# Mutating a minibinder against a DUF4136 domain-containing protein

The target is a DUF4136 domain-containing protein from a Rhodothermaceae bacterium.

Target sequence: MKHLFCFLPLLLAGCVSTQNIPVEDRARTYDLDYDTVFDATVQMLAEQGFAITDAEKEEGIINTDYRAEDRIFSFISGPTRRKISALVSNAPDGTQILLNFDLQEFVDQSPGGGDGIYRSQALTPRVARRYYREFFDALEDYLPAE

Starting binder: DERELEDVGDDALQFLANFARRLRERIAAAGGSEREIRAILRMAYRELKAAAEYFSQRLIEALRNLRRRRRRRQ

Computed backbone of the complex, before any changes:
């Protein structure tokens, strides 16, 4: 009987994760050289307050630490944080950036206690797509025009 | 443009979905304690009031920005 309870959490997690954002919403290709796109991405992330944990230019890998979000709605909703991963790669039309956002929410284990954990935050598809669009729009201000 | 208004609505719906889920979890974790449940509901009310003020202010600002852009385009 305990095996049925173990399967239920996995099914719920799978249902939440079935709301994946398509690659076309998480990737853009720029007609710019690889180094230009890679360096602009690192610069923008740093200026947005992300701590860069990995910047492997040869592999095109950029990872950040979690950045705290400013919005805290007291006890019920808890604070949130965000980590950004980017993969920069060569494409036939230029340089592609593929993004992955890892958003987490803080969840207290007991009322009034300080023993909480962070867990993945489920987003509606509309909010998630807007977050990716906003990232790319901001990145384009760091890229050379023309 | 109207996107700012739509974004406020999308964010409010995102908040309500998360809030409802978190509230259910906290009530379940209270284990039937009437005192804990009452405290949770009191905090939930305060958070909903703060959220209503926050999203109302975002809505007002989005409307002001839309009016400014329409005046400049006229």
């Amino acid at each position: 009987m305990k095996h049925l309870f173990c399967f239920l959490p996995l099914l719920l997690a799978g249902c939440v994760s079935t709301q994946n954002i398509p690659v076309e919403d998480r990737a853009r290709t720029y007609d710019l050289d690889y180094d230009t796109v890679f360096d602009a991405t690192v610069q923008m992330l740093a200026e947005q307050g992300f701590a860069i944990t990995d910047a492997e230019k040869e592999e095109g890998i950029i990872n950040t630490d979690y950045r705290a979000e400013d919005r805290i709605f007291s006890f019920i909703s808890g604070p949130t944080r965000r980590k950004i991963s980017a993969l920069v790669s060569n494409a036939p039309d230029g340089t592609q950036i593929l993004l992955n956002f890892d958003l987490q929410e803080f969840v207290d284990q007991s009322p009034g206690g300080g023993d909480g954990i962070y867990r993945s935050q489920a987003l509606t598809p509309r909010v998630a797509r807007r977050y990716y669009r906003e990232f790319f729009d901001a990145l384009e201000d760091y890229l050379p025009a023309e | 443009d109207e996107r700012e208004l739509e974004d406020v609505g999308d964010d409010a719906l995102q908040f309500l979905a998360n809030f409802a889920r978190r509230l259910r979890e906290r009530i379940a974790a209270a284990g039937g304690s009437e005192r804990e449940i009452r405290a949770i509901l009191r905090m939930a009310y305060r958070e909903l009031k703060a959220a209503a003020e926050y999203f109302s202010q975002r809505l007002i600002e989005a409307l002001r920005n839309l009016r400014r852009r329409r005046r400049r385009r006229q």

All structures and binding outcomes here are computed predictions, not measurements.

## Helix 2 and the target's hydrophobic loop

The first candidate carries L41->K/M43->F/L66->R on binder helix 2, where M43 rests against target F75 and neither leucine makes lasting contact with the target. It underperforms the starting design in silico. The binder moves and position 43 loses its contact, though charging the two leucine sites could also disturb the fold.

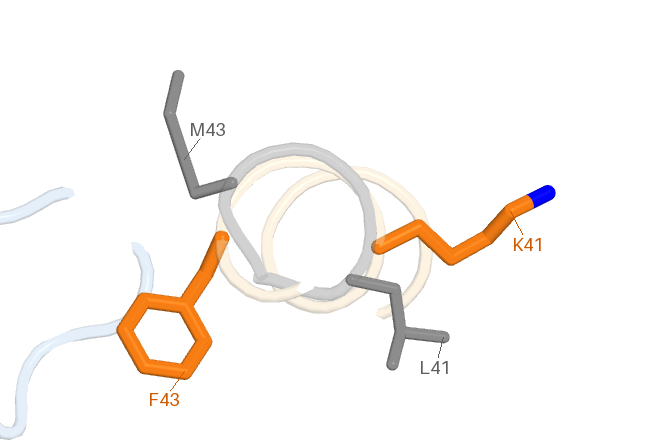
M43->F and L41->K, with the old binder overlaid on the new pose; old side chains are gray, new ones orange, and target residues blue when close enough to draw, which none are here. Throughout, dashed lines are the polar contacts of just the one model drawn; a bond that most other predictions lack is treated as absent in the text.

A44->M enlarges a helix 2 alanine that touches target I76. Predicted affinity holds about level, and the starting design remains the parent, the running best on which mutations are made. The binder repositions, and the methionine finds no steady partner.

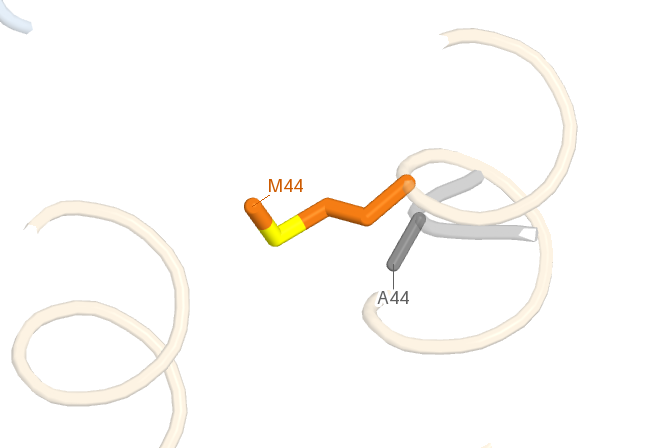
A44->M, with the old binder overlaid on the new pose and no target residue near enough to draw.

M43->L puts a branched side chain where methionine meets target F75. The candidate is about as likely to bind, by the model, and is not kept. Leucine preserves the contact, as suits an exchange between similar hydrophobic residues.

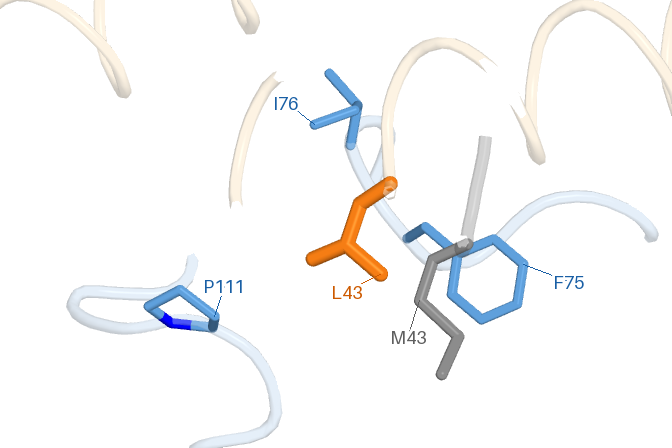
M43->L with target F75, I76 and P111.

## Acidic side chains on both helices

On helix 1, D10->Y replaces an aspartate that forms a salt bridge with target R126. Predicted affinity decreases. Tyrosine lies against target T124, R126 and V127 and hydrogen bonds to T124, but the binder shifts and its Q14 loses contacts with target A122 and L123. The added surface apparently does not repay these losses and the broken charge pair.

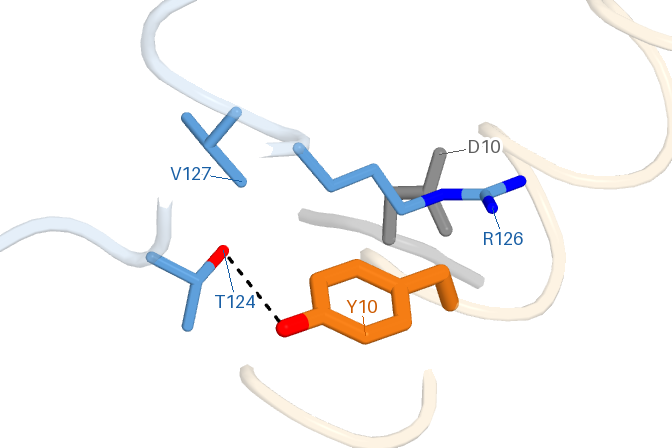
D10->Y with target T124, R126 and V127.

E47->K reverses the charge of a helix 2 residue that touches target F73 and I76 and hydrogen bonds to target I76 and S77. In silico it roughly matches the parent, which stays. Lysine only grazes target I76 in an altered pose, and the contacts do not explain why this costs so little.

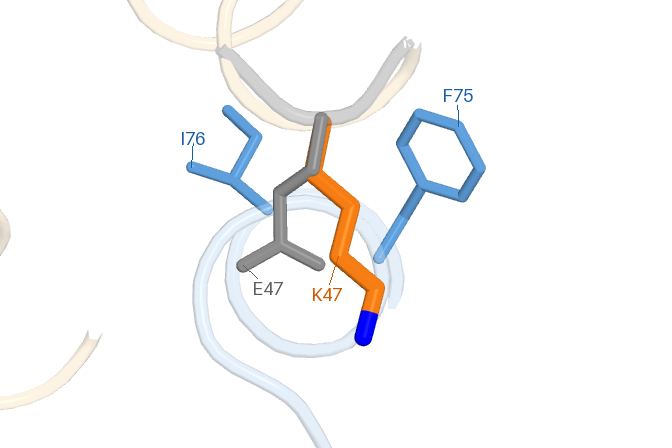
E47->K with target F75 and I76, the old binder overlaid on the new pose.

## The middle and end of helix 1

F19->V shrinks a side chain lying against target I76. This candidate outperforms the parent in silico and takes its place. Valine keeps the contact, binder F15 now reaches target I76 too, and binder D7 adds a backbone hydrogen bond to target R130. A few other contacts disappear, so the benefit may come from neighbors settling differently.

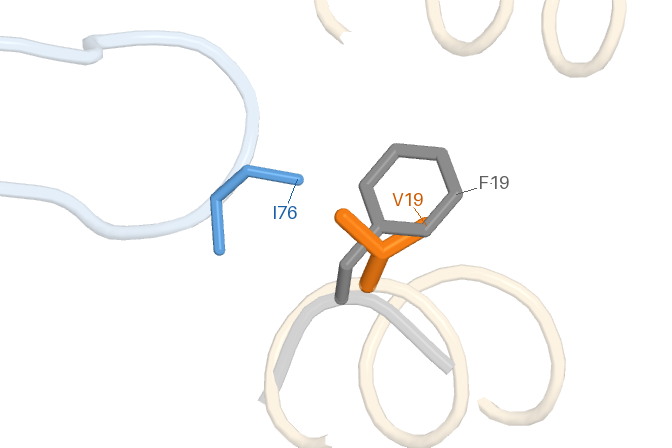
F19->V with target I76, the old binder overlaid on the new pose.

A29->N places a polar group where alanine meets target P111. It is expected to make little difference and is left behind. Asparagine merely brushes target Q109 and P111, suggesting a peripheral position.

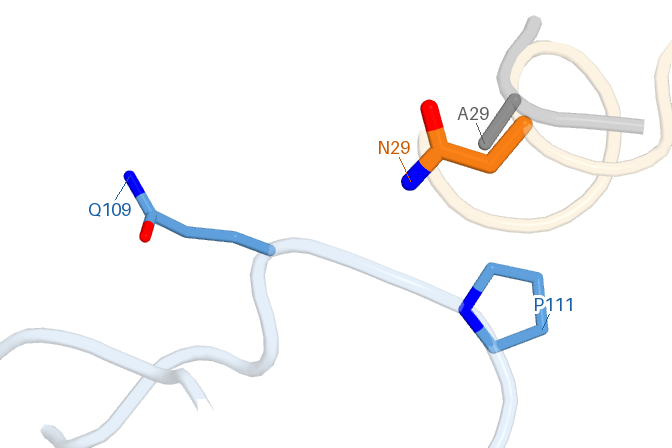
A29->N with target Q109 and P111.

## The aromatic center and its charged flanks

Next comes R3->W/F15->N/E47->I. In the parent, R3 pairs with target D137 near target R133, F15 touches target F73 and I76, and E47 hydrogen bonds to the backbone of target F75 and I76. Predicted affinity decreases sharply, and the binder can no longer be placed reliably. Losing both an aromatic contact and backbone hydrogen bonds is a plausible cause, but no mutation can be singled out.

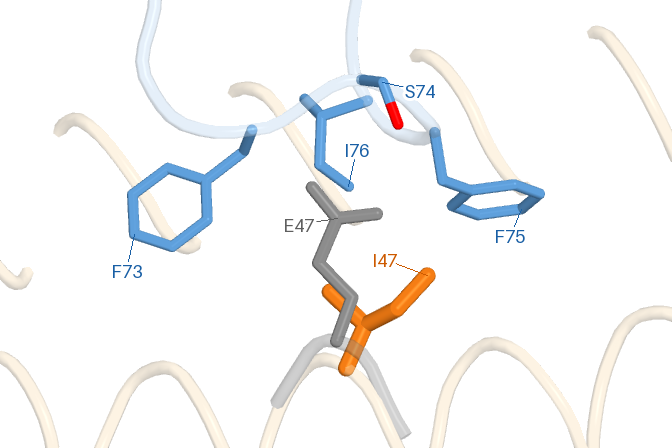
E47->I with target F73, S74, F75 and I76, the variant overlaid on the parent's pose.

D7->W/E25->D/A51->M alters two helix 1 acids, paired with target R130 and R119 respectively, and a helix 2 alanine against target F73. The result is a poorer predicted binder. Binder D25 keeps its salt bridge, but W7 touches target R130 without one, and neither M51 nor F15 holds target F73. The lost charge pair or crowding by methionine could be responsible.

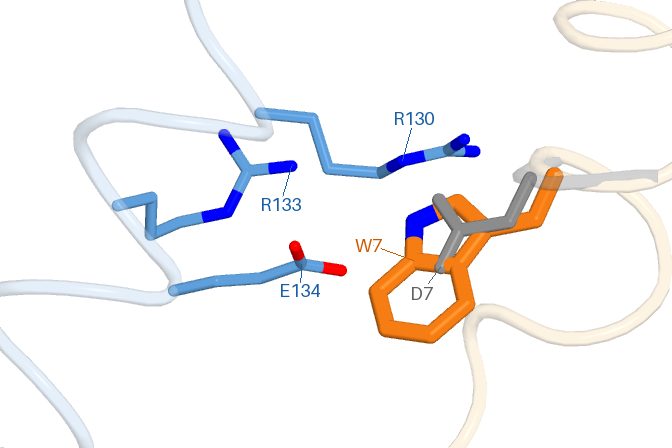
D7->W with target R130, R133 and E134.

In F15->W/R21->Q/E47->V, two residues facing the hydrophobic loop change along with R21, which touches target L12 and pairs with target E105. The combination is expected to hurt greatly. Tryptophan still meets target F73 and I76, but glutamine forfeits the salt bridge and valine the hydrogen bonds. The binder also moves, shedding other contacts with target F73 and F75, so several losses probably add up.

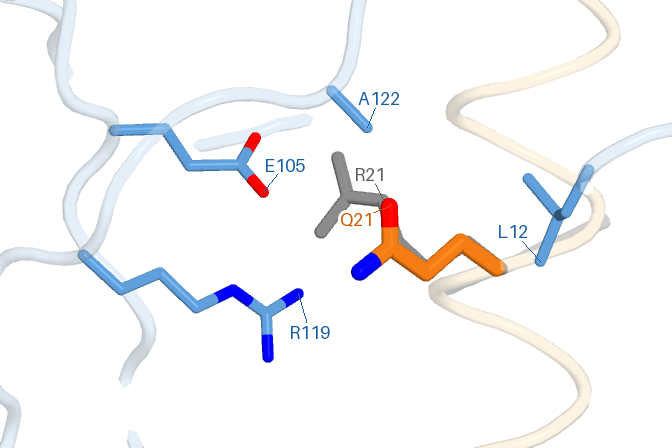
R21->Q with target L12, E105, R119 and A122.

## Around target R71, F75 and I76

N18->D gives a negative charge to a helix 1 residue beside target I76. Predicted affinity increases, and the candidate becomes the parent. Aspartate retains that contact and forms a salt bridge with target R71, while binder I40 reaches target F75. The likely advantage is a complementary charge with almost no change in shape.

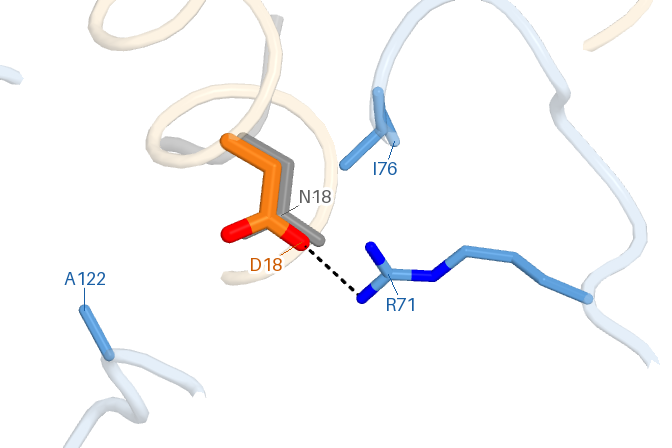
N18->D with target R71, I76 and A122.

A17->I/V19->F/M43->E changes an alanine that skims target C15, the valine against target I76 and the methionine against target F75. This is a better predicted binder, and all three mutations are carried forward. Isoleucine sits against target C15, binder F19 and E43 both contact target F75, and binder F55 reaches target F73. Fuller hydrophobic packing may explain the gain. Notice that the restored phenylalanine has a new partner, so its value may depend on its surroundings.

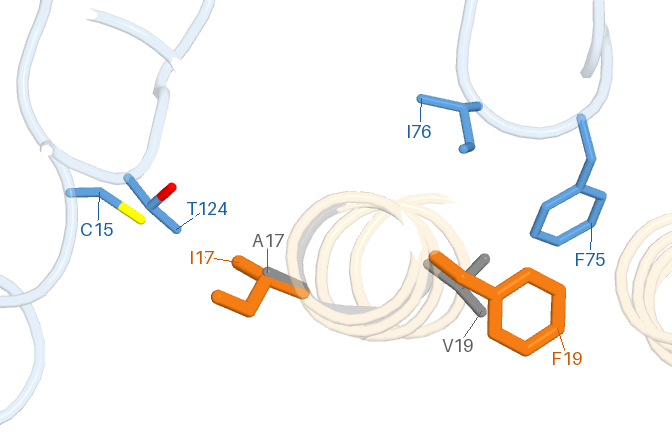
V19->F and A17->I with target C15, F75, I76 and T124.

## Salt bridges along helix 1

R3->L/D18->Y/R21->E replaces an arginine beside target R133 and the partners of target R71 and E105. By the model, the candidate is far less likely to bind. Leucine makes no lasting contact, tyrosine spreads over target I76, Q121 and A122, and glutamate touches target L12. Both salt bridges vanish, which probably outweighs the new packing.

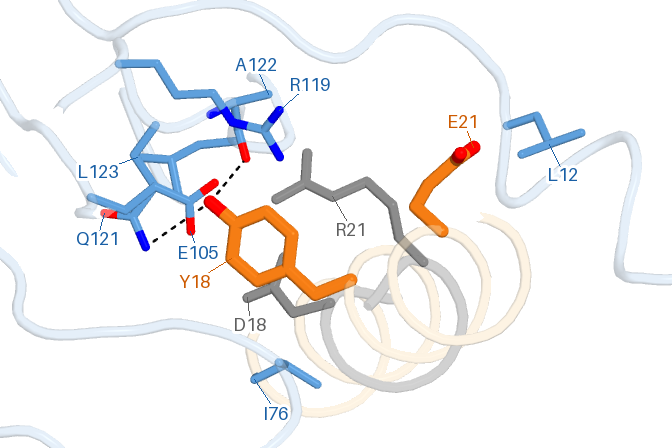
D18->Y and R21->E with target residues including L12, I76, E105, Q121 and A122.

D10->W/D11->E/F15->Y changes the acids paired with target R126 and R130, plus the ring against target F73 and I76. It underperforms by a wide margin in silico. Binder E11 and Y15 keep their predecessors' partners, but W10 cannot form a salt bridge, and as the binder shifts, its D7 turns toward target R126. Disrupted charge pairing may be to blame, as may the tyrosine hydroxyl in a hydrophobic site.

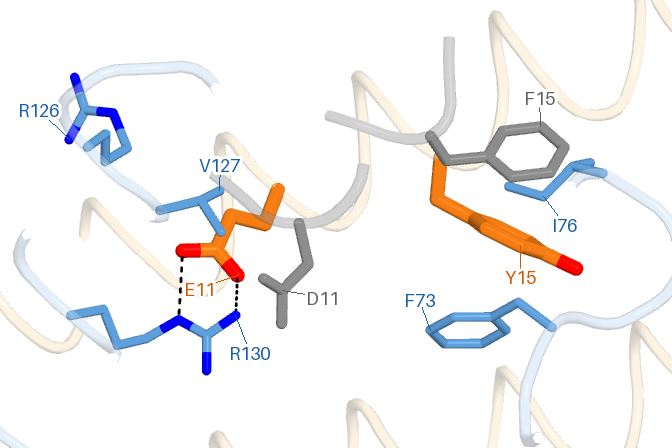
D11->E and F15->Y with target F73, I76, R126, V127 and R130.

## The rim of the hydrophobic patch

On helix 2, A39->E/E43->D/Y54->E changes an alanine with no steady partner, the glutamate against target F75 and a tyrosine against target I72 and F73. Predicted affinity is essentially unchanged, so the parent stands. Binder D43 still touches target F75 and binder E54 still touches target F73, suggesting that these sites are tolerant.

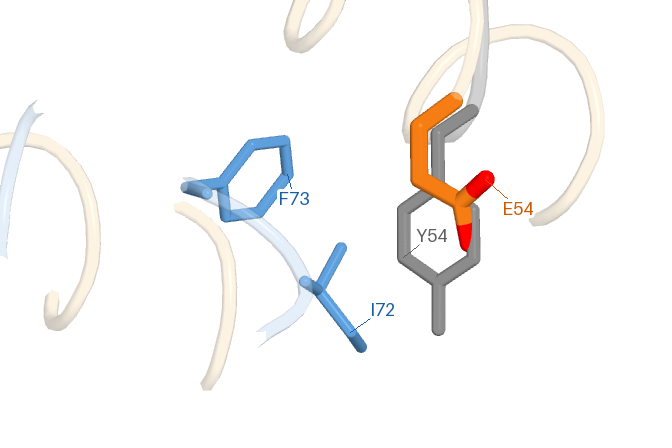
Y54->E with target I72 and F73.

E43->M restores the original residue beside target F75. It is expected neither to help nor to hurt, and E43 stays. Methionine makes the same contact, which suggests that the gain from A17->I/V19->F/M43->E comes from one or both of its helix 1 mutations.

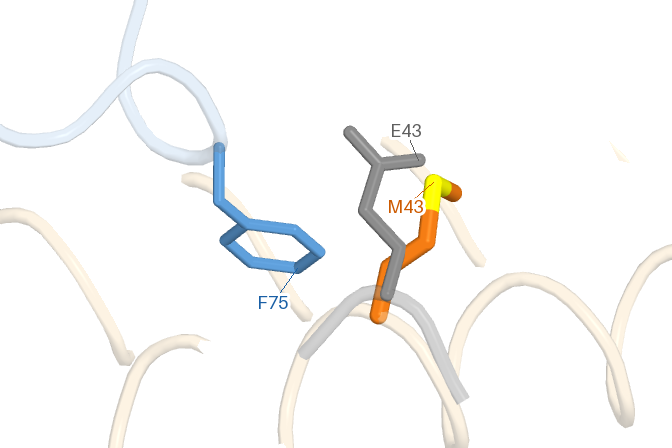
E43->M with target F75.

R22->L removes a helix 1 arginine that lies along target F75 and I76, near target R119, and hydrogen bonds to the backbone of target D108. The candidate is a poorer predicted binder. Leucine touches target I76 and S77 but cannot make that bond, and binder D18 loses its salt bridge with target R71. Arginine seems useful here for both its long nonpolar stem and its polar tip.

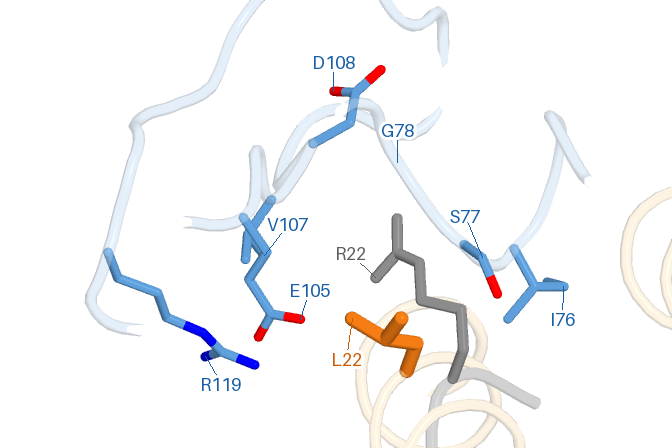
R22->L with target residues including I76, S77, D108 and R119.

## The whole interface

The best design overall differs from the start by A17->I/N18->D/M43->E, with position 19 back at phenylalanine. It is a far better predicted binder than the starting design, and its interface is modelled with confidence.

Final binder: DERELEDVGDDALQFLIDFARRLRERIAAAGGSEREIRAILREAYRELKAAAEYFSQRLIEALRNLRRRRRRRQ

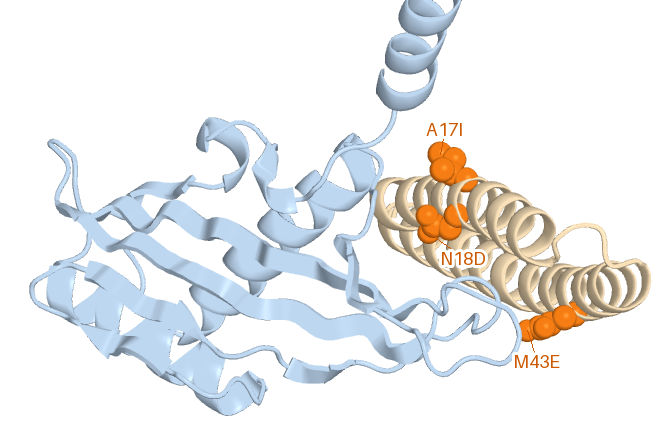
The final complex, with the target pale blue, the binder pale orange and side chains that differ from the start as orange spheres.

The predictions favor a hydrophobic surface around target F73, F75 and I76, supplied by binder F15, F19, L23, I40, A51 and F55, with I17 against target C15. Phenylalanine is the safest choice at position 15: every candidate replacing it fares far worse, although none changes it alone.

Around that center, they favor complementary charges. Binder E6, D7, D10 and D11 face target R126 and R130, while binder D18, R21 and E25 pair with target R71, E105 and R119 respectively. Binder Q14, R22 and E47 add hydrogen bonds to the target's backbone, though lysine is tolerated at 47 in the starting design. Position 43 accepts methionine, leucine or an acid.

The main change to avoid, by these predictions, is trading a salt bridge for a bulky aromatic, as at binder positions 7, 10 and 18. Touching more of this target does not by itself raise predicted affinity.